Designing a minibinder against an Aureispira outer membrane beta-barrel protein

This site on an outer membrane beta-barrel protein from unclassified Aureispira poses a mixed chemical problem. It consists mostly of strands, where small polar residues lie among hydrophobic side chains and a few charges, so a binder must combine packing with hydrogen bonding. Every structure and binding effect described here came from computation, not experiment.

Target sequence: MLNLRKILFASTLAFATVLFSFNTMEAQTKKGNFMIGGELGLSTASSTVSVNGSETEGSSATQFNIAPSVGYFFVNNFATGIGIDYTLSTVKNNNRDELDSDLLFGPFLRYYIPFGDKALFFETDFGYGNSTDNITINNEQQLAVTNVFAFSIGPGFTIFSNDNIGIEALAKYNFASSNSILTANGVETTSYSLTHAFDFSIGLQVYLGRK

Starting binder: MSEEEFVEELKKLLREFYNGDEELVELYFRMIMKEYYKSNELPYTEIFLKNKNGTLIAIFDGGEPYVYFFPK

Here is the predicted structure of the unmutated complex.
Amino acid sequence: MLNLRKILFASTLAFATVLFSFNTMEAQTKKGNFMIGGELGLSTASSTVSVNGSETEGSSATQFNIAPSVGYFFVNNFATGIGIDYTLSTVKNNNRDELDSDLLFGPFLRYYIPFGDKALFFETDFGYGNSTDNITINNEQQLAVTNVFAFSIGPGFTIFSNDNIGIEALAKYNFASSNSILTANGVETTSYSLTHAFDFSIGLQVYLGRK
Amino acid sequence: MSEEEFVEELKKLLREFYNGDEELVELYFRMIMKEYYKSNELPYTEIFLKNKNGTLIAIFDGGEPYVYFFPK
């Protein structure tokens, strides 16, 4: 336990020292520049079922996500902007596939710590989505309304290929909540859900500026 | 609880929650099972359903499912 605390303290101090030592400003993240780009993410999960000592696949879930964005550096190394997050989810269970899609949009903030042709960055995102579905129950159409709020935060790392292009990787914590109301068959149901997630994504950014 | 126990308990509690309306039971059973299968890659998920009969809660903690019904 004592050795773990010393390792954690030394690691925290070393990280803080590295951050404090980099005061360079890069052409890509200069005040007044725009950034246009996006990220891609993929995740899968599966279960297995054992039958007579043989394992077979029971069910699986796959999520694909694409997140285009545009941003503006309102001060050096600090950008704000808007993004869209489009997520496709599939769930396979015993020869049945269900497809689900979610669309979120909202603002983000990103702070860069550049060092040479590389940078660390931290990003926080807010997302909002709304959907309205008509569903048929007992040959009557019913309206389902869902509201989604999402928040994400996490570090990333960029390699600048040139003055205009960066390739990046992000790891984020995500929090999402949703609320839904459906009245059907004389019954009003309200639904509320919370989800916590960690994800990893890769992306490409184009940095555009005035000379 | 195990997935088999969860499926049985979820169906039982949904029937209590919807007073045996099998159309609503099937609708929300499918929704909750979809979220359960997605939860295997997630650290935590909660789902709350509320109606005049009470509150039904499904929890997926590290992929392990639980379900409860708190009647009014």
């Amino acid at each position: 336990m004592l050795n773990l605390r010393k390792i954690l303290f030394a690691s925290t101090l070393a990280f803080a020292t590295v951050l404090f030592s980099f005061n360079t400003m890069e052409a890509q993240t200069k005040k007044g520049n725009f950034m246009i780009g996006g990220e891609l993410g993929l995740s899968t999960a599966s279960s297995t079922v054992s039958v007579n000592g043989s394992e077979t696949e029971g069910s699986s879930a796959t999520q694909f996500n694409i997140a285009p964005s545009v941003g503006y550096f309102f001060v050096n190394n600090f950008a704000t902007g808007i993004g869209i997050d489009y997520t496709l989810s599939t769930v396979k269970n015993n020869n049945r596939d269900e497809l689900d899609s979610d669309l979120l949009f909202g603002p983000f903030l990103r702070y860069y710590i550049p060092f040479g042709d590389k940078a660390l960055f931290f990003e926080t995102d807010f997302g909002y989505g709304n959907s309205t579905d008509n569903i048929t129950i007992n040959n009557e159409q019913q309206l389902a309304v869902t509201n989604v709020f999402a928040f994400s935060i996490g570090p990333g790392f960029t390699i600048f290929s040139n003055d205009n292009i960066g390739i990046e990787a992000l790891a984020k914590y995500n929090f999402a909540s949703s609320n839904s109301i459906l009245t059907a068959n004389g019954v009003e149901t309200t639904s509320y859900s919370l989800t916590h997630a960690f994800d990893f994504s890769i992306g490409l950014q184009v940095y555009l500026g005035r000379k | 609880m195990s997935e088999e126990e969860f499926v049985e308990e979820l169906k039982k509690l949904l029937r209590e929650f919807y007073n045996g309306d099998e159309e609503l039971v099937e609708l929300y059973f499918r929704m909750i099972m979809k979220e359960y299968y997605k939860s295997n890659e997630l650290p935590y998920t909660e789902i709350f359903l509320k109606n005049k009969n009470g509150t039904l809660i499904a929890i997926f903690d590290g992929g392990e499912p639980y379900v409860y019904f708190f009647p009014k």

The 72-residue binder began with strand 1 paired along target T190 to H196, helix 2 lying across neighbouring strands, and helix 1 reaching target V187 and T189. All changes were made in the binder, each on the current lead, which was also the basis for comparison.

Trial 1. K38->G, in helix 2, gave a poorer predicted binder. The lysine had packed against target V91 and formed a salt bridge with target D100, whereas glycine made no lasting contact. Losing both interactions probably explained the drop, though glycine also tends to destabilize helices.

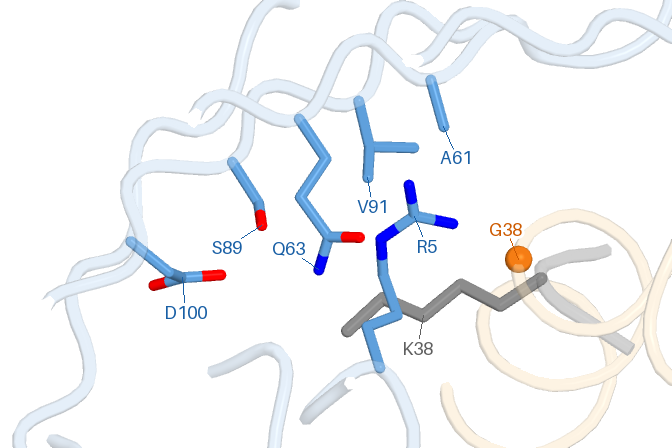
K38->G near target V91 and D100, with the old side chain gray, the new one orange and target residues blue. Only one of the repeated predictions is pictured each time, with dashes for its possible hydrogen bonds; some don't hold up in repeat predictions, and the text doesn't count them.

Trial 2. K38->N was predicted to diminish binding. Asparagine only grazed target A61 and V91 and lost the salt bridge. Both replacements suggested that this position benefited from lysine's long hydrocarbon stem and charged tip.

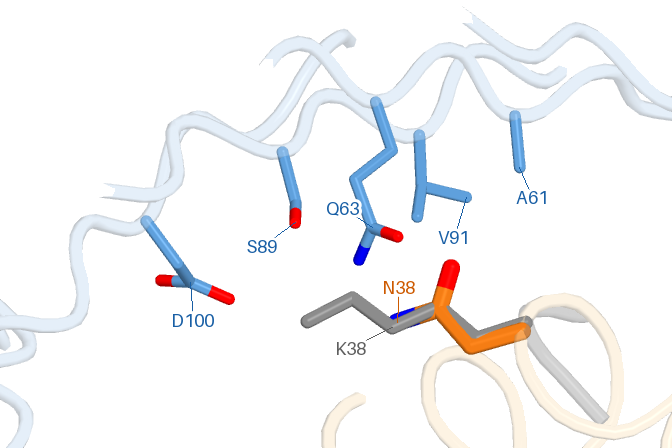
K38->N near target A61, V91 and D100.

Trial 3. L27->A, in helix 2, scored about level with the current lead, still the starting design. Leucine had brushed target I135, I137 and L182, and alanine brushed I135, T136 and I137. The larger side chain apparently gained little from this hydrophobic patch.

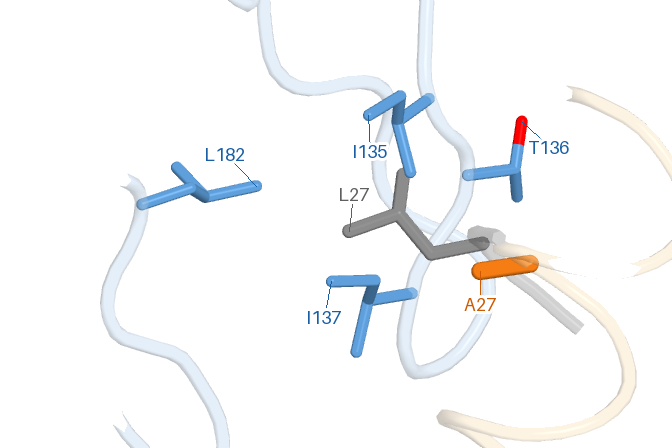
L27->A beside target I135, I137 and L182.

Trial 4. P43->L, in strand 1, produced a better predicted binder and became the current lead. Proline had packed against target H196, A197 and F198. Leucine kept only A197, but binder L42 gained a backbone hydrogen bond with target F198. Proline lacks an amide hydrogen and restricts the backbone, so removing it may have eased strand pairing.

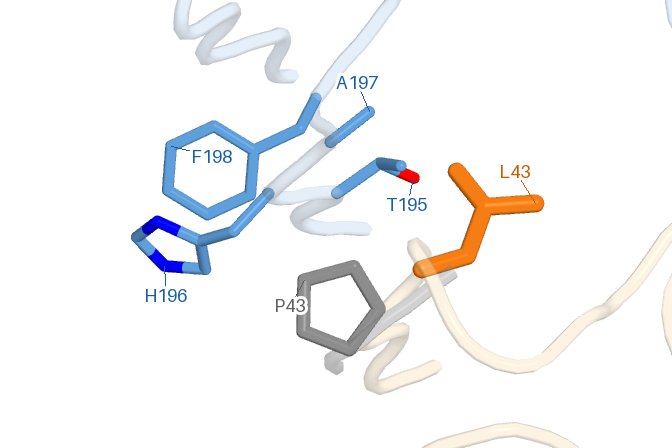
P43->L beside target H196, A197 and F198.

Trial 5. K34->E + L43->I left predicted binding about the same. In helix 2, K34 had formed a salt bridge with target D100; glutamate instead sat near the like charges of target E98, D100 and D133. In the strand, isoleucine made only light contact with target T195 to A197. The contacts did not explain why these apparent losses were tolerated.

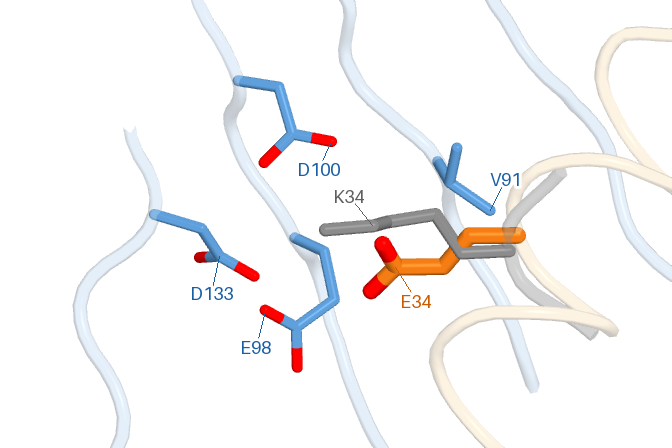
K34->E near target E98, D100 and D133.

Trial 6. N40->T + E41->Y, both in helix 2, scored on a par with the current lead. Position 40 stayed marginal, while tyrosine traded glutamate's contact with target M1 for packing on target S43, A61 and Q63. Binder L43 gained a backbone hydrogen bond to target H196 as binder L42 lost its bond to F198. The rearrangement brought no net predicted benefit.

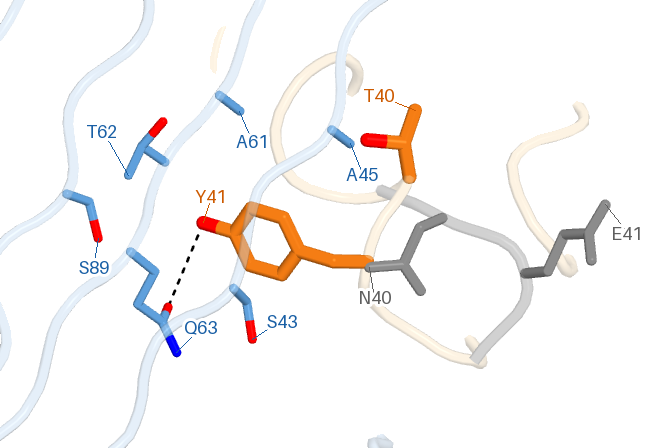
N40->T + E41->Y near target S43, A45, A61 and Q63, with the old binder laid onto the new pose.

Trial 7. V25->K + K50->E scored far below the current lead. V25, in helix 2, had no regular target contact, while K50, in strand 1, had paired through its backbone with target T190. The variant could not be placed reliably on the target. Lysine might have disturbed the binder's fold, or glutamate might have been repelled by target E188, but neither change was tested alone.

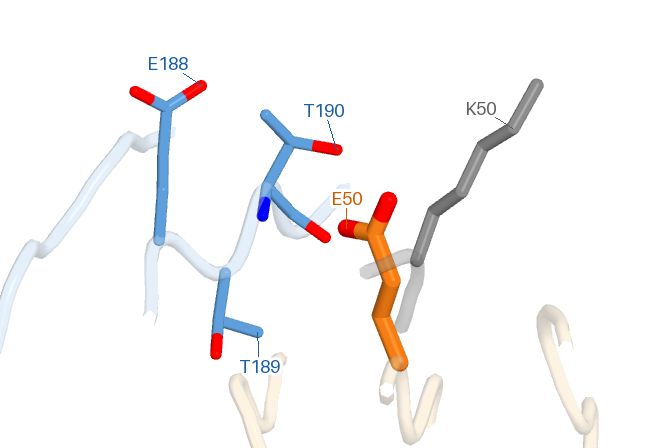
K50->E near target E188, T189 and T190, with the variant laid onto the earlier design's pose.

Trial 8. Y37->H + L42->F made little difference to predicted binding. In helix 2, tyrosine had rested on target S59, V91 and N93; histidine kept the first two and hydrogen bonded to S59. At loop position 42, phenylalanine preserved the backbone bond to target F198, an interaction that needs no particular side chain.

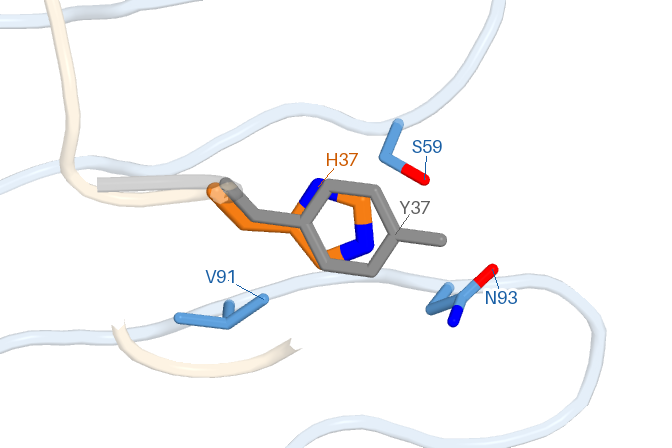
Y37->H near target S59, V91 and N93.

Trial 9. Y37->T + L42->V also scored close to the current lead. Threonine left target V91 and N93, packing on S46, S59 and S60 and hydrogen bonding to S47. Valine exchanged the backbone bond to target F198 for packing on T195 and A197. These contacts, with new ones from binder E3, N40 and E41, may have offset the losses.

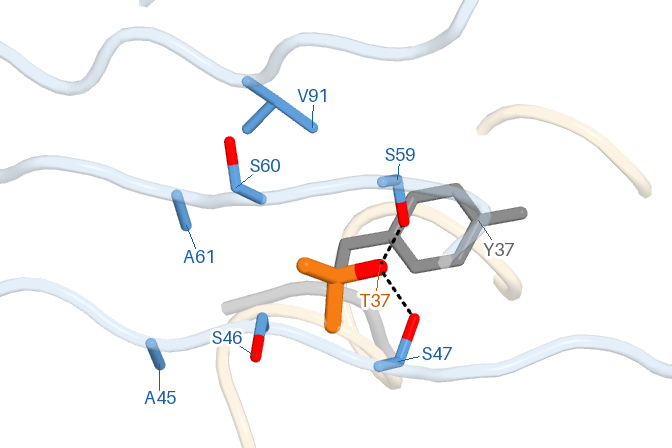
Y37->T among target S46, S47, S59, S60 and V91.

Trial 10. Y37->F left predicted binding essentially unchanged. Phenylalanine reproduced tyrosine's packing on target S59, V91 and N93, implying that the hydroxyl contributed little.

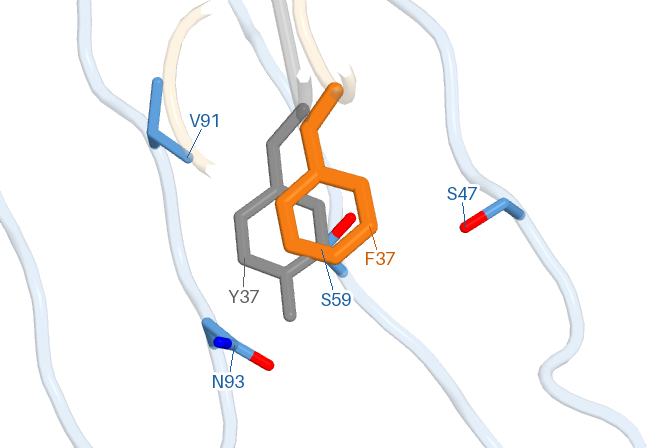
Y37->F against target S59, V91 and N93.

Trial 11. F17->W + N51->H gave a much poorer predicted binder. F17, in helix 1, had skimmed target T189, and tryptophan made no persistent contact. In strand 1, position 51 shifted its faint contact from target V187 and E188 to T189. Despite gains elsewhere, binder D21 lost its hydrogen bond to target N185, and binder Y37 and L49 lost packing on target N93 and S191, respectively. Either larger side chain may have disturbed the binder's seating.

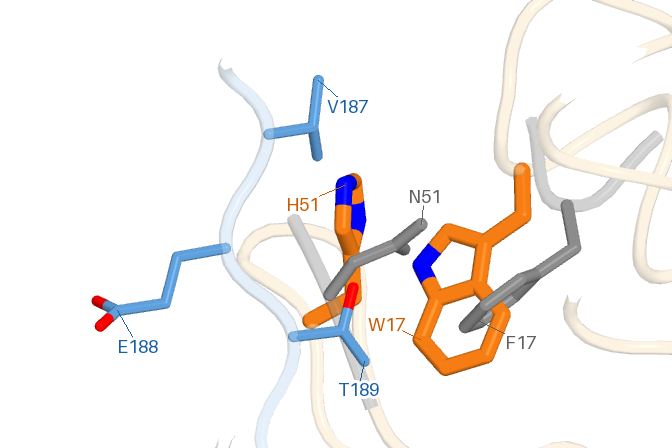
F17->W + N51->H near target V187, E188 and T189.

Trial 12. E3->D + L27->I scored much like the current lead. Position 3, in helix 1, moved its slight contact from target S47 to T48 and V49. L27 packed on target I135 and I137 in this lead, and isoleucine touched them only lightly. As with alanine, close packing here seemed dispensable.

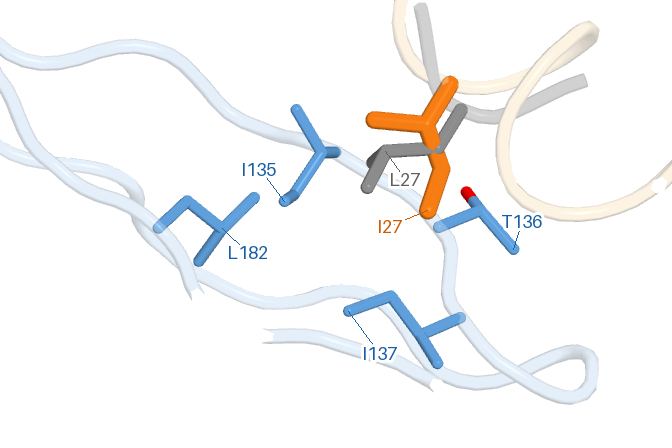
L27->I beside target I135, T136 and I137.

Trial 13. E41->L + G62->L was predicted to boost binding, and this variant became the current lead. Glutamate had contacted target M1, whereas leucine packed on target S43, T44, A45, A61 and T62, small residues that leave room for an uncharged side chain. Binder L43 gained a backbone bond to target H196 as binder L42 lost its bond to F198, but that exchange had also occurred in trial 6 without benefit. Leucine's fit was thus a plausible cause. Binder loop position 62 had no sustained target contact before or after, yet an indirect contribution could not be excluded.

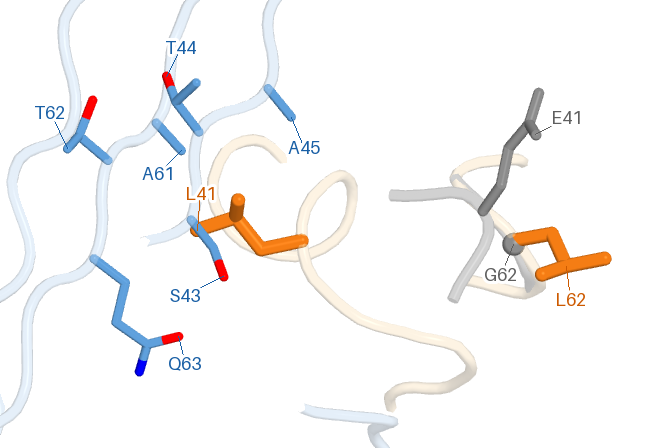
E41->L + G62->L with target S43, T44, A45, A61 and T62, the old binder laid onto the new pose.

Trial 14. R30->K, in helix 2, had no clear effect on predicted binding. Arginine had formed a salt bridge with target E98 while lying against the like-charged target R96, and lysine held neither contact. The lost attraction and relieved repulsion may have cancelled.

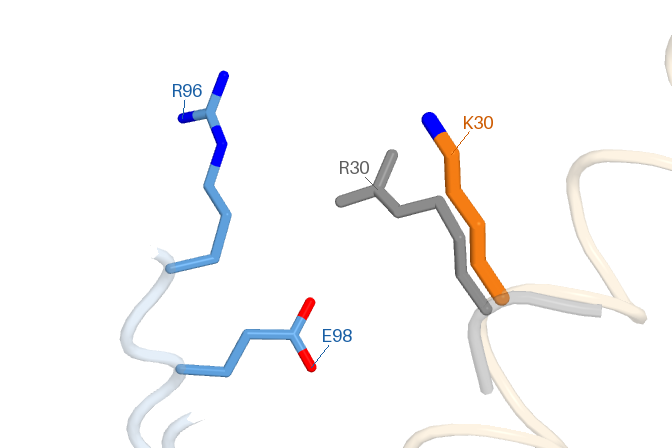
R30->K near target R96 and E98.

Trial 15. E23->I + L43->F was predicted to diminish binding sharply. In helix 2, E23 had packed on target I137 and N138 and hydrogen bonded to the N138 backbone; isoleucine, unable to make that bond, packed on target Q142 instead. Phenylalanine lost the backbone bond to target H196, although binder L42 regained its bond to F198. Binder L41 also lost its packing on target S43, T44 and A45. The missing polar anchor, the bulky ring or both could have been responsible.

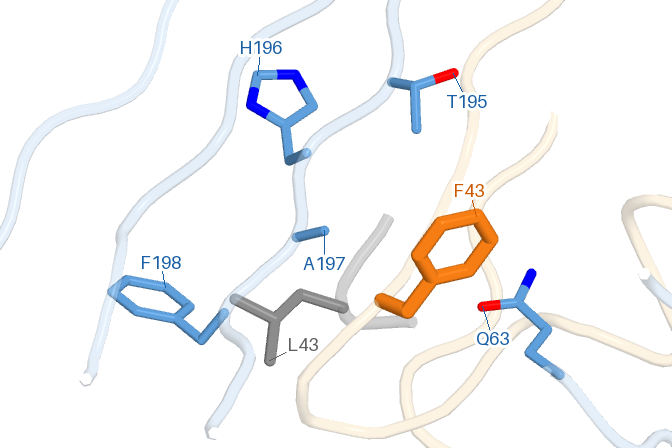
L43->F near target T195, H196, A197 and F198.

Trial 16. N40->A + E46->Q scored about even with the current lead. Position 40 again barely met the target, and in strand 1, glutamine kept the backbone bond to target L194. Binder R30 lost its salt bridge to target E98, further suggesting that this pair mattered little.

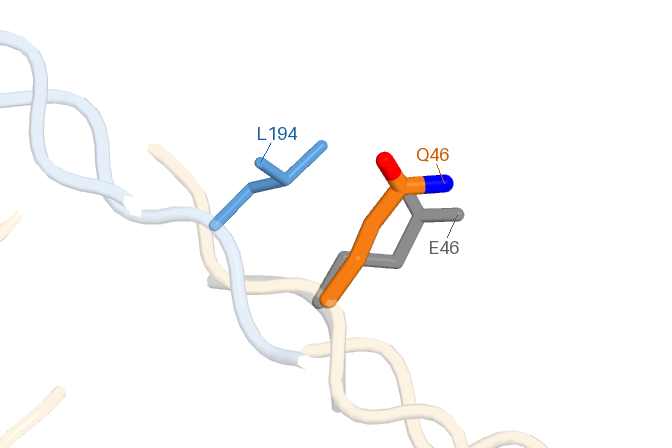
E46->Q beside target L194.

The best design was that of trial 13, carrying P43->L + E41->L + G62->L. It was a far better predicted binder than the start, with a confidently modelled interface.

Final binder: MSEEEFVEELKKLLREFYNGDEELVELYFRMIMKEYYKSNLLLYTEIFLKNKNGTLIAIFDLGEPYVYFFPK

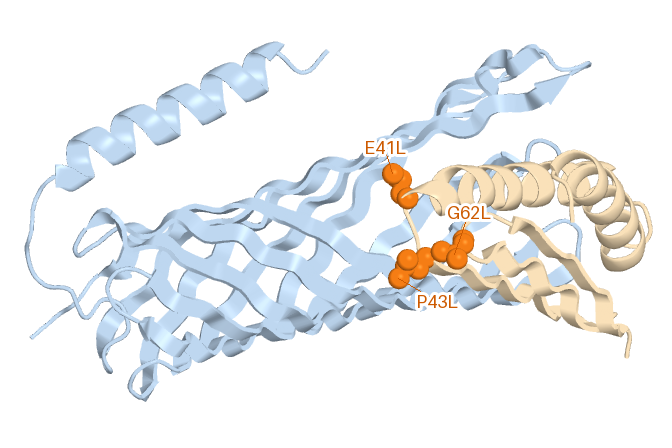
The final complex, with the target pale blue, the binder pale orange and side chains that differ from the start as orange spheres.

The predictions favored a binder whose strand paired with the target backbone, from binder L43 and Y44 at target H196, through E46 at L194 and F48 at Y192, to K50 at T190. Leucine was preferred to proline at binder position 43. On helix 2, they favored lysine at 38 for target V91 and D100, and leucine at 41 for the small residues around target A45 and A61, though the latter was tested only with G62->L. Binder Y18, L24 and Y28 covered target L182, V187 and T189, and binder D21 and E23 hydrogen bonded to target loops; of these, only E23 was varied.

Binder positions 27, 30, 37, 40 and 42 tolerated the replacements tried. The predictions argued against glycine or asparagine at 38, and strongly against V25->K + K50->E, F17->W + N51->H and E23->I + L43->F, without showing which member of each pair was responsible.